The target is the DUF3142 domain-containing protein from Pseudomonas; the chain used here may be only one domain of it. The starting design is a minibinder of 65 residues, with two strands, a long helix, and a short third strand near its end. How it sits on the target is unsettled: the model offers no placement it can trust, so no starting contact can be named. Everything below, structures and outcomes alike, is calculated; nothing has been tested at the bench.

Target sequence: MLGLLAGCQPDPATPLDQQLYVWQRQWRPAHEQALAESRADFSTLRVLALQAQPGAGGSRALVDLPRLEADGRPLIAVVRLDGQLPALDLEGARVQIGQMLTDWQAAGVKLTGLEIDHDSASARLSGYTDFLLKLRGQLPSGLKLSITA
Starting design: QITLRAFLTADGKISFEFDNDDDDDDDELRRLIELALEFAEKNGKRVPPSGALANGNSRFFRLSV

The two are predicted to dock like this:
Amino acid sequence: MLGLLAGCQPDPATPLDQQLYVWQRQWRPAHEQALAESRADFSTLRVLALQAQPGAGGSRALVDLPRLEADGRPLIAVVRLDGQLPALDLEGARVQIGQMLTDWQAAGVKLTGLEIDHDSASARLSGYTDFLLKLRGQLPSGLKLSITA
Amino acid sequence: QITLRAFLTADGKISFEFDNDDDDDDDELRRLIELALEFAEKNGKRVPPSGALANGNSRFFRLSV
Repeated sequence: MLGLLAGCQPDPATPLDQQLYVWQRQWRPAHEQALAESRADFSTLRVLALQAQPGAGGSRALVDLPRLEADGRPLIAVVRLDGQLPALDLEGARVQIGQMLTDWQAAGVKLTGLEIDHDSASARLSGYTDFLLKLRGQLPSGLKLSITA
Repeated sequence: QITLRAFLTADGKISFEFDNDDDDDDDELRRLIELALEFAEKNGKRVPPSGALANGNSRFFRLSV
């Protein structure tokens, strides 16, 4: 009996889970066509929603929520933490994340996840782990939490 | 309990997804977060920054406008 298990290596004809970052802080009319054209190649959107910066607090990305709601693809909201973590108001960021999630839900946008993007060497500070634990506790259980370092 | 998945993005970063159900074991989640952060510090930036990286069938791209 020949029981060769083929390795799961995709070939060019196999659909890939290609995910698309929409990193622009302000959506423009060009986004409409770009998102429409992306449907053939990208199954999931990761959209910048909020950016926290030292000394300035957080700011919302200017996202076309009706466009995003109509898109219907699986959607992850991205929160960017800039600079060194000790200079950030992490508790304030958690409040702003909660408000953003409420606003997007009110607009009919359904999220499958939330991503925290932070690429500073200060990520090992104990405040970041505490921030992530507190954030997880305030998120709906069905919403996946991810981090990108 | 808590599932930790790790994957590489096309721009050379490491992404970790924490998938826990209604388990409220904060100590286990804390340990996994700290392990992920330690791993990223020691191994981050080691992979090439180009699209030669894939996490199984997942690849991450940025929209151009």

Each candidate applies one or more swaps to the baseline, the best design so far. A candidate with improved predicted binding becomes the new baseline; otherwise its swaps are dropped.

## Candidate 1

The swaps are E38Y on the helix, N57S on the third strand and R62K in the tail loop. Predicted binding is essentially unchanged, and the baseline stays as it is. Neither version has a trustworthy placement, so contacts cannot explain the result. R62K at least keeps its positive charge, whereas E38Y trades a charge for an aromatic ring.

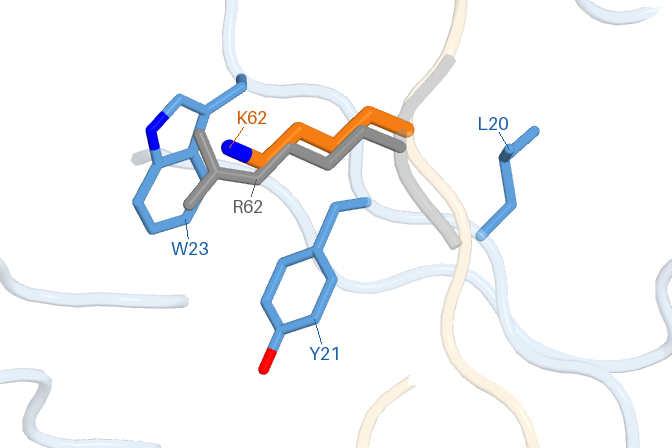
Close-up of R62K, with the old side chain gray, the new one orange, and the target's Leu20, Tyr21 and Trp23 blue. Dashes in these pictures mark polar contacts in a single prediction; the text follows the consensus of the predictions, so the two can differ.

## Candidate 2

Here a single swap, S15V, falls on the second strand. Predicted binding is improved, and Val15 joins the baseline. Ser15 had no dependable contact to report, while Val15 rests against the target's Thr148. A likely reason is that valine offers more hydrophobic surface than the small, polar serine.

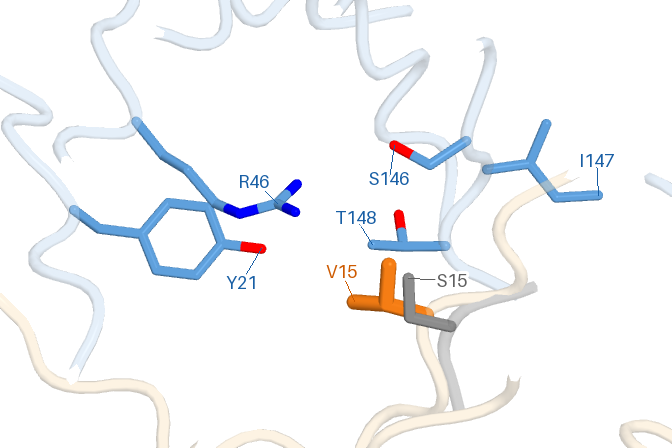
Close-up of S15V beside the target's Tyr21, Arg46, Ser146, Ile147 and Thr148.

## Candidate 3

Three swaps come together: N20F at the end of the second strand, L37F on the helix and S64A in the tail. With them, predicted binding is improved, and all three enter the baseline. Asn20 only grazes the target's Ser141, but Phe20 lies against Arg136 and Leu145. Leu37 already contacts Arg124, Tyr128 and Ile147; Phe37 keeps these and adds Ala123 and Ala149. Residue 64 has no lasting contact either way. The larger aromatic surfaces probably help, though the swaps are not tested separately.

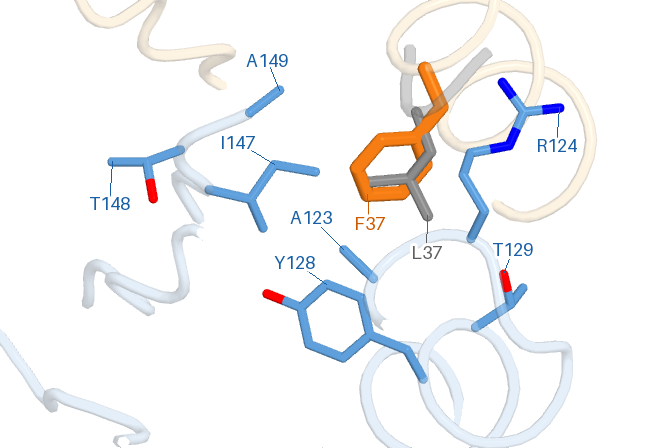
Close-up of L37F among the target's Ala123, Arg124, Tyr128, Thr129, Ile147, Thr148 and Ala149.

## Candidate 4

K13D and F18N alter the second strand, and E38Q alters the helix. Predicted binding is greatly reduced, so the baseline is kept. In it, Lys13 lies against the target's Asp119, Phe18 shares a backbone hydrogen bond with Leu145 and covers Ile147, and Glu38 lightly meets Arg124. The candidate has no reliable placement. One plausible factor is K13D, which would set a negative charge near the negative Asp119, but the three effects cannot be separated.

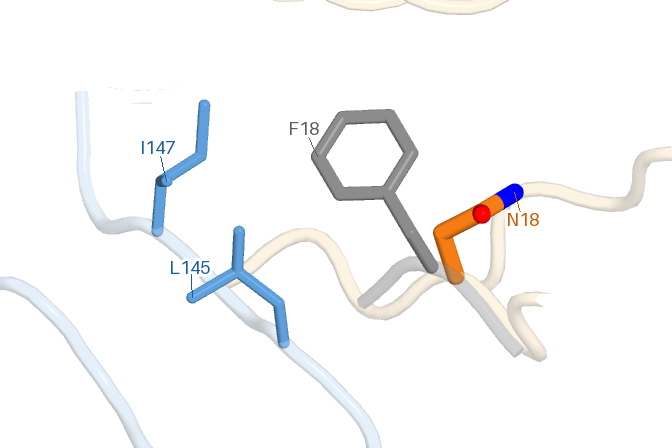
Close-up of F18N with the target's Leu145 and Ile147.

## Candidate 5

Both swaps, I14T and F18L, are on the second strand. The result is greatly reduced predicted binding, and neither is kept. Ile14 shares a backbone hydrogen bond with the target's Ala149, and Phe18 has the Leu145 and Ile147 contacts already described. No dependable placement remains afterward. Leucine is still hydrophobic but lacks phenylalanine's aromatic ring, which may matter here; I14T could equally contribute.

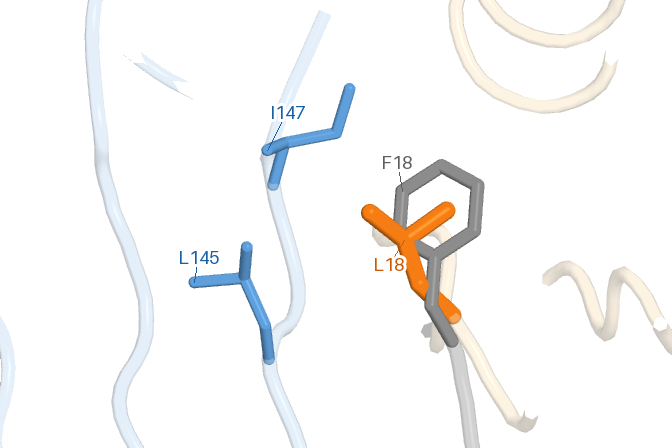
Close-up of F18L with the target's Leu145 and Ile147.

## Candidate 6

This candidate combines L29A and E38L on the helix with F61V in the tail. Predicted binding is greatly reduced and the baseline stands. Leu29 covers the target's Leu133 and Arg136, while Phe61 touches Gln18 and Phe42 and pairs through its backbone with Gln19 and Tyr21. The candidate's placement is too uncertain to compare. Alanine's short side chain probably cannot fill leucine's place, though no swap is isolated.

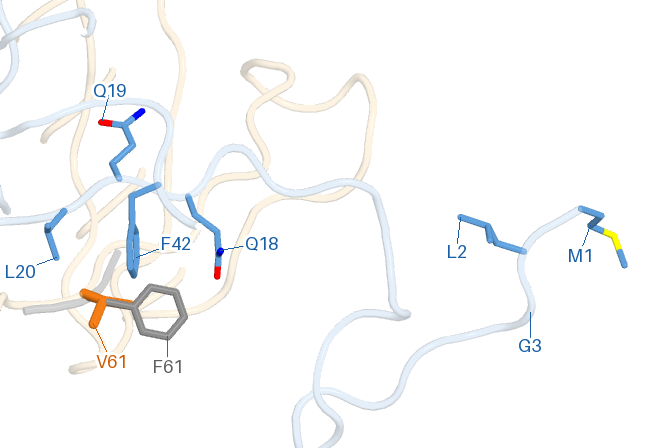
Close-up of F61V near the target's Met1, Leu2, Gly3, Gln18, Gln19, Leu20 and Phe42.

## Candidate 7

R30E and E41D sit on the helix, F60L in the tail. Predicted binding is about unchanged, and none of the three is carried forward. Arg30 loses its salt bridge with the target's Asp130, as expected when glutamate brings a like charge, but residue 30 still touches Leu133. Asp41 preserves Glu41's salt bridge with Arg124. Leu60 gives up Phe60's contacts with Gln19, Tyr21 and Arg46. The contacts do not show why these losses cost so little.

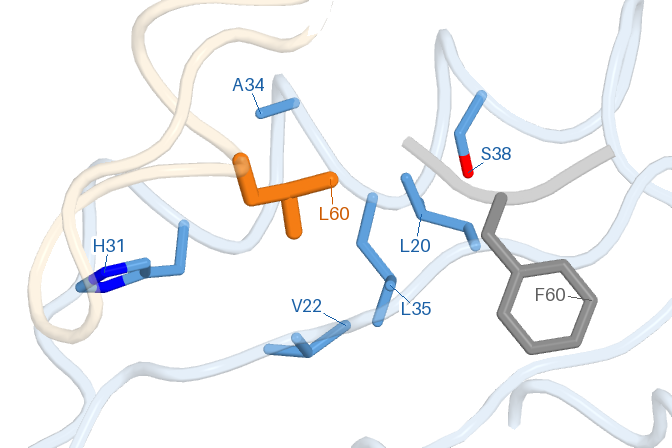
Close-up of F60L, the old binder laid onto the new pose, with the target's Leu20, Val22, His31, Ala34, Leu35 and Ser38.

## Candidate 8

V15I and E17N are close neighbors on the second strand. Predicted binding is greatly reduced, leaving the baseline in place. Ile15 settles against the target's Thr148, where Val15 makes only light contacts. Glu17, however, has a salt bridge with Arg46 and lies along Lys144; Asn17 keeps only faint contact. The binder also shifts, losing the backbone bonds of Ile14 to Ala149 and Phe16 to Ile147. Removing Glu17's negative charge beside two positive residues is a likely cost, but V15I may share in it.

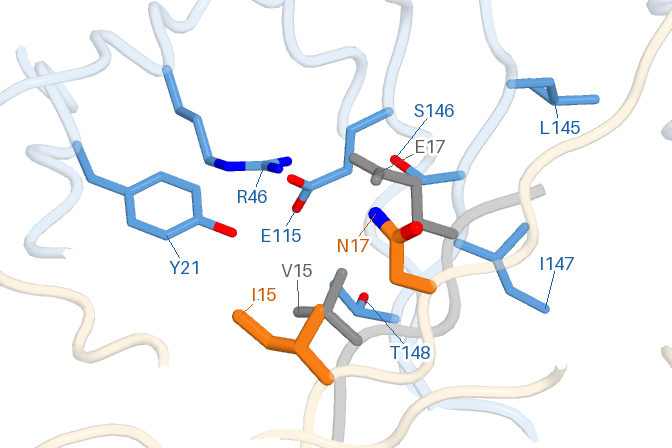
Close-up of E17N and V15I near the target's Tyr21, Arg46, Glu115, Leu145, Ser146, Ile147 and Thr148.

## Candidate 9

I14F is tried alone on the second strand. It leaves predicted binding essentially unchanged, so Ile14 remains in the baseline. Both residues share the same backbone hydrogen bond with the target's Ala149. That bond does not depend on side-chain identity, which may be why the swap matters little.

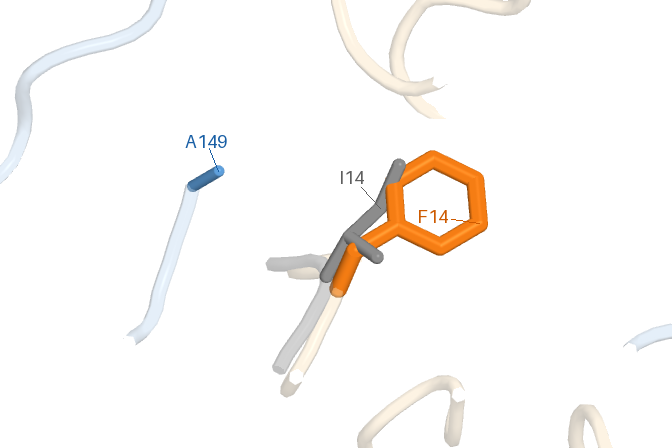
Close-up of I14F with the target's Ala149.

## Candidate 10

I14F returns, now with T9R on the first strand. Predicted binding is improved, and both become part of the baseline. Thr9 just brushes the target's Tyr21; Arg9 lies against Tyr21 and Trp23 and forms salt bridges with Glu115 and Asp117. Since I14F alone changes little, T9R is the likelier source of the gain, its positive charge suiting this acidic patch.

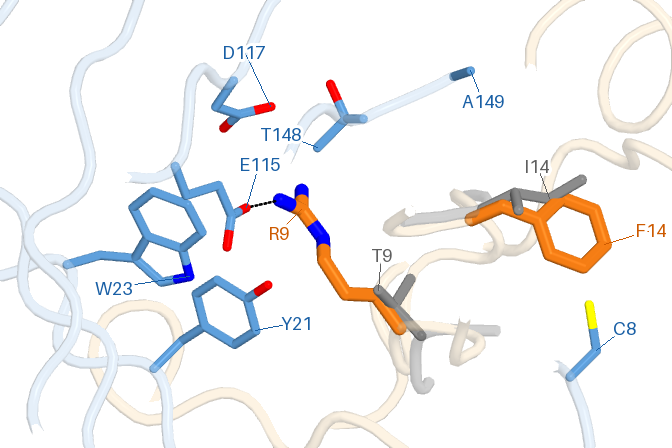
Close-up of T9R and I14F near the target's Cys8, Tyr21, Trp23, Glu115, Asp117, Thr148 and Ala149.

## Candidate 11

The swaps are D25S in the loop before the helix, and F60V and F61I in the tail. Predicted binding is improved, and the baseline takes on all three. Residue 25 has no lasting contact before or after. Val60 lightly meets the target's Asp11 instead of Tyr21, and Ile61 loses Phe61's backbone bond with Tyr21. The pose also shifts. These contacts do not explain the gain, and no single swap can claim it.

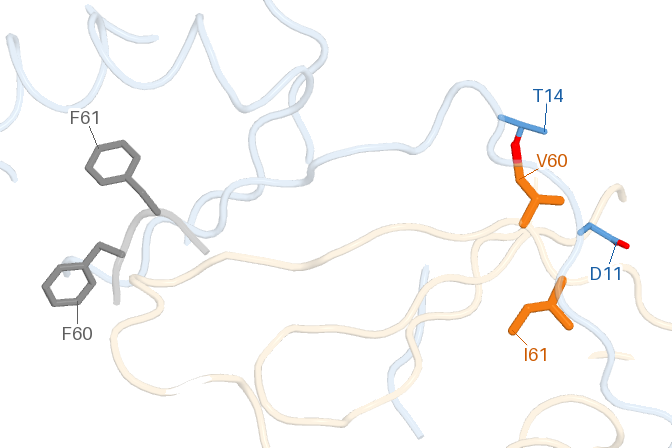
Close-up of F61I and F60V, the old binder laid onto the new pose, with the target's Asp11 and Thr14.

## Candidate 12

F7Y is on the first strand and V15Q on the second. Predicted binding is greatly reduced; both swaps are dropped. Phe7 rests on the target's Gln19, Tyr21 and Arg46, but Tyr7 only skims Asp17 and Gln19. Gln15 gains hydrogen bonds to Arg46 and Ser146, yet Glu17 loses its salt bridge with Arg46 as the pose moves. The new polar contacts apparently do not repay what is lost.

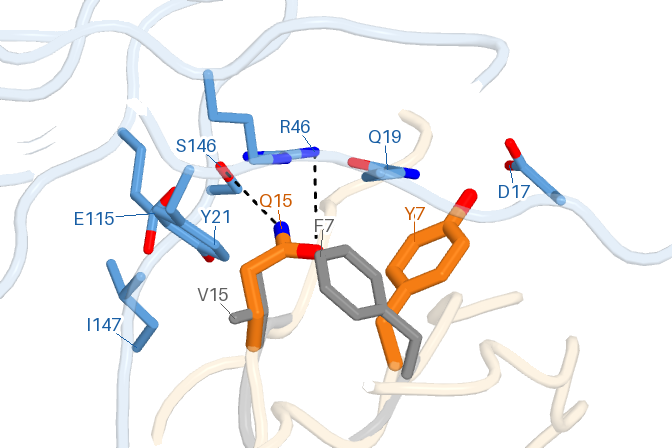
Close-up of V15Q and F7Y near the target's Asp17, Gln19, Tyr21, Arg46, Glu115, Ser146 and Ile147.

## Candidate 13

F18M stands alone on the second strand. Predicted binding is greatly reduced, and Phe18 stays. Met18 retains the backbone bond with the target's Leu145 and the contact with Ile147, even adding side-chain contact with Leu145. Elsewhere, Asp24 loses its salt bridge with Arg136 and Phe37 leaves Ile147. Methionine lacks an aromatic ring, a possible reason, though the local contacts alone do not account for so large a drop.

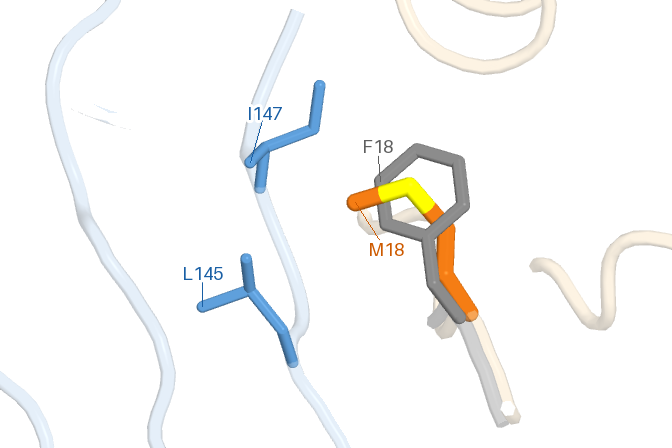
Close-up of F18M with the target's Leu145 and Ile147.

## Candidate 14

F16Y on the second strand is paired with A54V in a distant loop. Predicted binding is reduced, and the baseline is retained. Residue 16 keeps its backbone bond with the target's Ile147 and its contact with Ala149, while residue 54 has no lasting contact in either form. The pose shifts, but the contacts do not explain the loss. Tyrosine's added polar hydroxyl may be unwelcome, though A54V cannot be excluded.

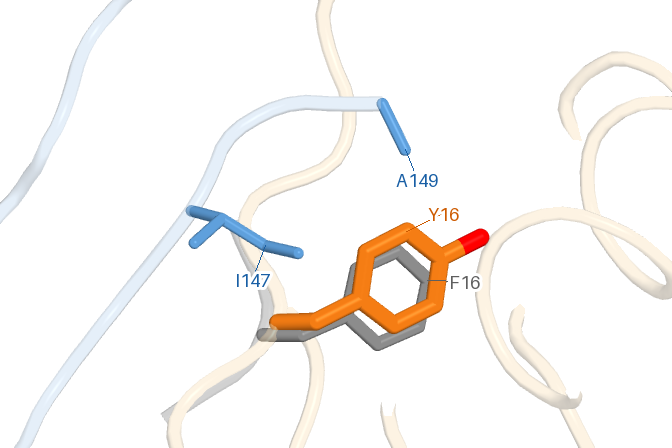
Close-up of F16Y with the target's Ile147 and Ala149.

## Candidate 15

A54P is tested by itself in the loop. Predicted binding is about unchanged, so Ala54 is kept. Neither residue holds any lasting contact with the target, which probably explains the small effect, even though the pose shifts.

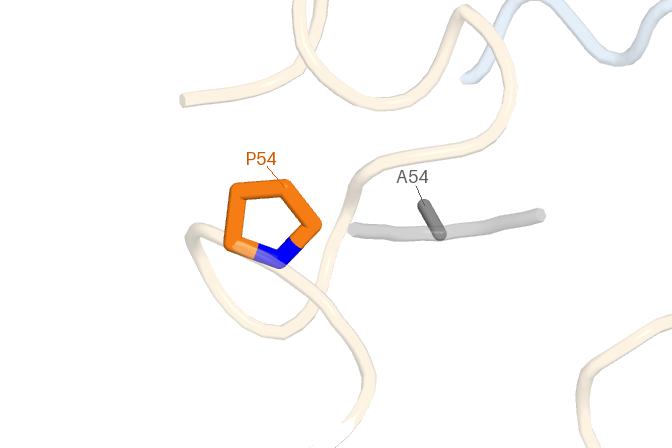
Close-up of A54P, the old binder laid onto the new pose, with no target residue close enough to be drawn.

## Candidate 16

D19S on the second strand joins L29V on the helix. Predicted binding is reduced, and neither swap is adopted. Asp19 lies against the target's Lys144, which Ser19 hardly reaches. Val29 still meets Leu133 but no longer Arg136. Asp24 also loses its salt bridge with Arg136. Loss of Asp19's negative charge beside Lys144 may contribute, as may valine's smaller size.

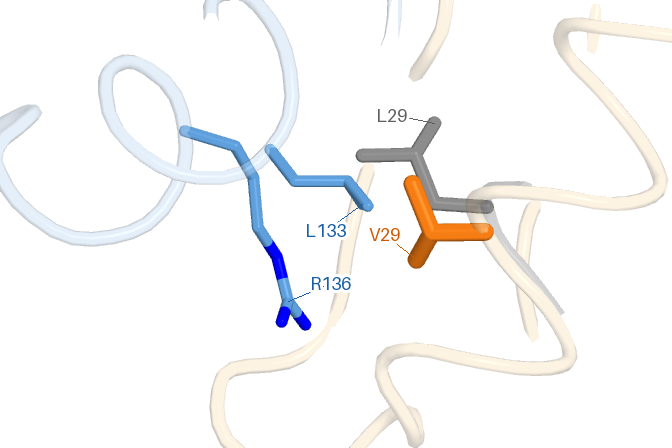
Close-up of L29V with the target's Leu133 and Arg136.

## The final design and what this target wants

The best design is the baseline set by candidate 11. It carries T9R, I14F, S15V, N20F, D25S, L37F, F60V, F61I and S64A. Its predicted binding is greatly improved over the start, and its modelled placement is now confident.

Final design: QITLRAFLRADGKFVFEFDFDDDDSDDELRRLIELAFEFAEKNGKRVPPSGALANGNSRVIRLAV

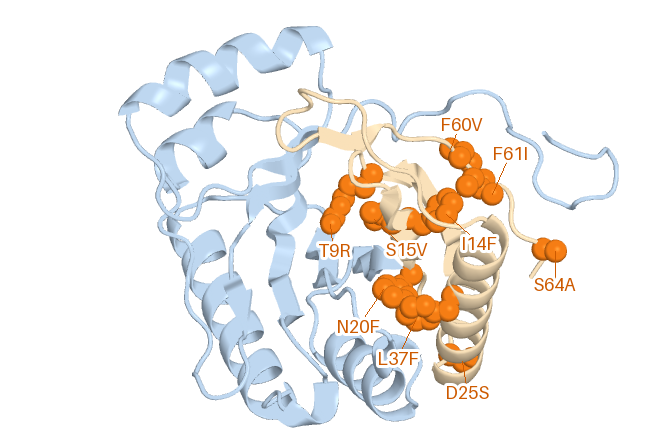
The whole final complex, target pale blue and binder pale orange, with side chains that differ from the start as orange spheres.

The predictions favor a binder whose second strand runs along the target's 145–149 stretch, bonded through the backbone at residues 14, 16 and 18. Position 18 gives the clearest lesson: keep phenylalanine. Methionine alone costs a great deal, and leucine and asparagine appear only in candidates that fare badly. Position 14 accepts isoleucine or phenylalanine. At 15, valine beats serine; isoleucine and glutamine fail only in company, so their own effects remain open.

Charge should complement the target. Arg9 and Lys13 suit the acidic Glu115, Asp117 and Asp119, while Glu17, Asp19 and Asp24 suit the basic Arg46, Lys144 and Arg136. Avoid neutralizing or reversing these charges without good reason, although the swaps tried at 13, 17 and 19 were never isolated.

Hydrophobic contact matters too. Phe7 and Phe16 look better left without tyrosine's hydroxyl, and Leu29 better left at full size, but each of those losses came with another swap. Phe20 and Phe37 arrive in an improving group and make broad contacts. Arg30's salt bridge seems less critical, since losing it within a group changes little. Position 54 tolerates proline, and the tail at 60 and 61 can do without phenylalanine, at least alongside D25S.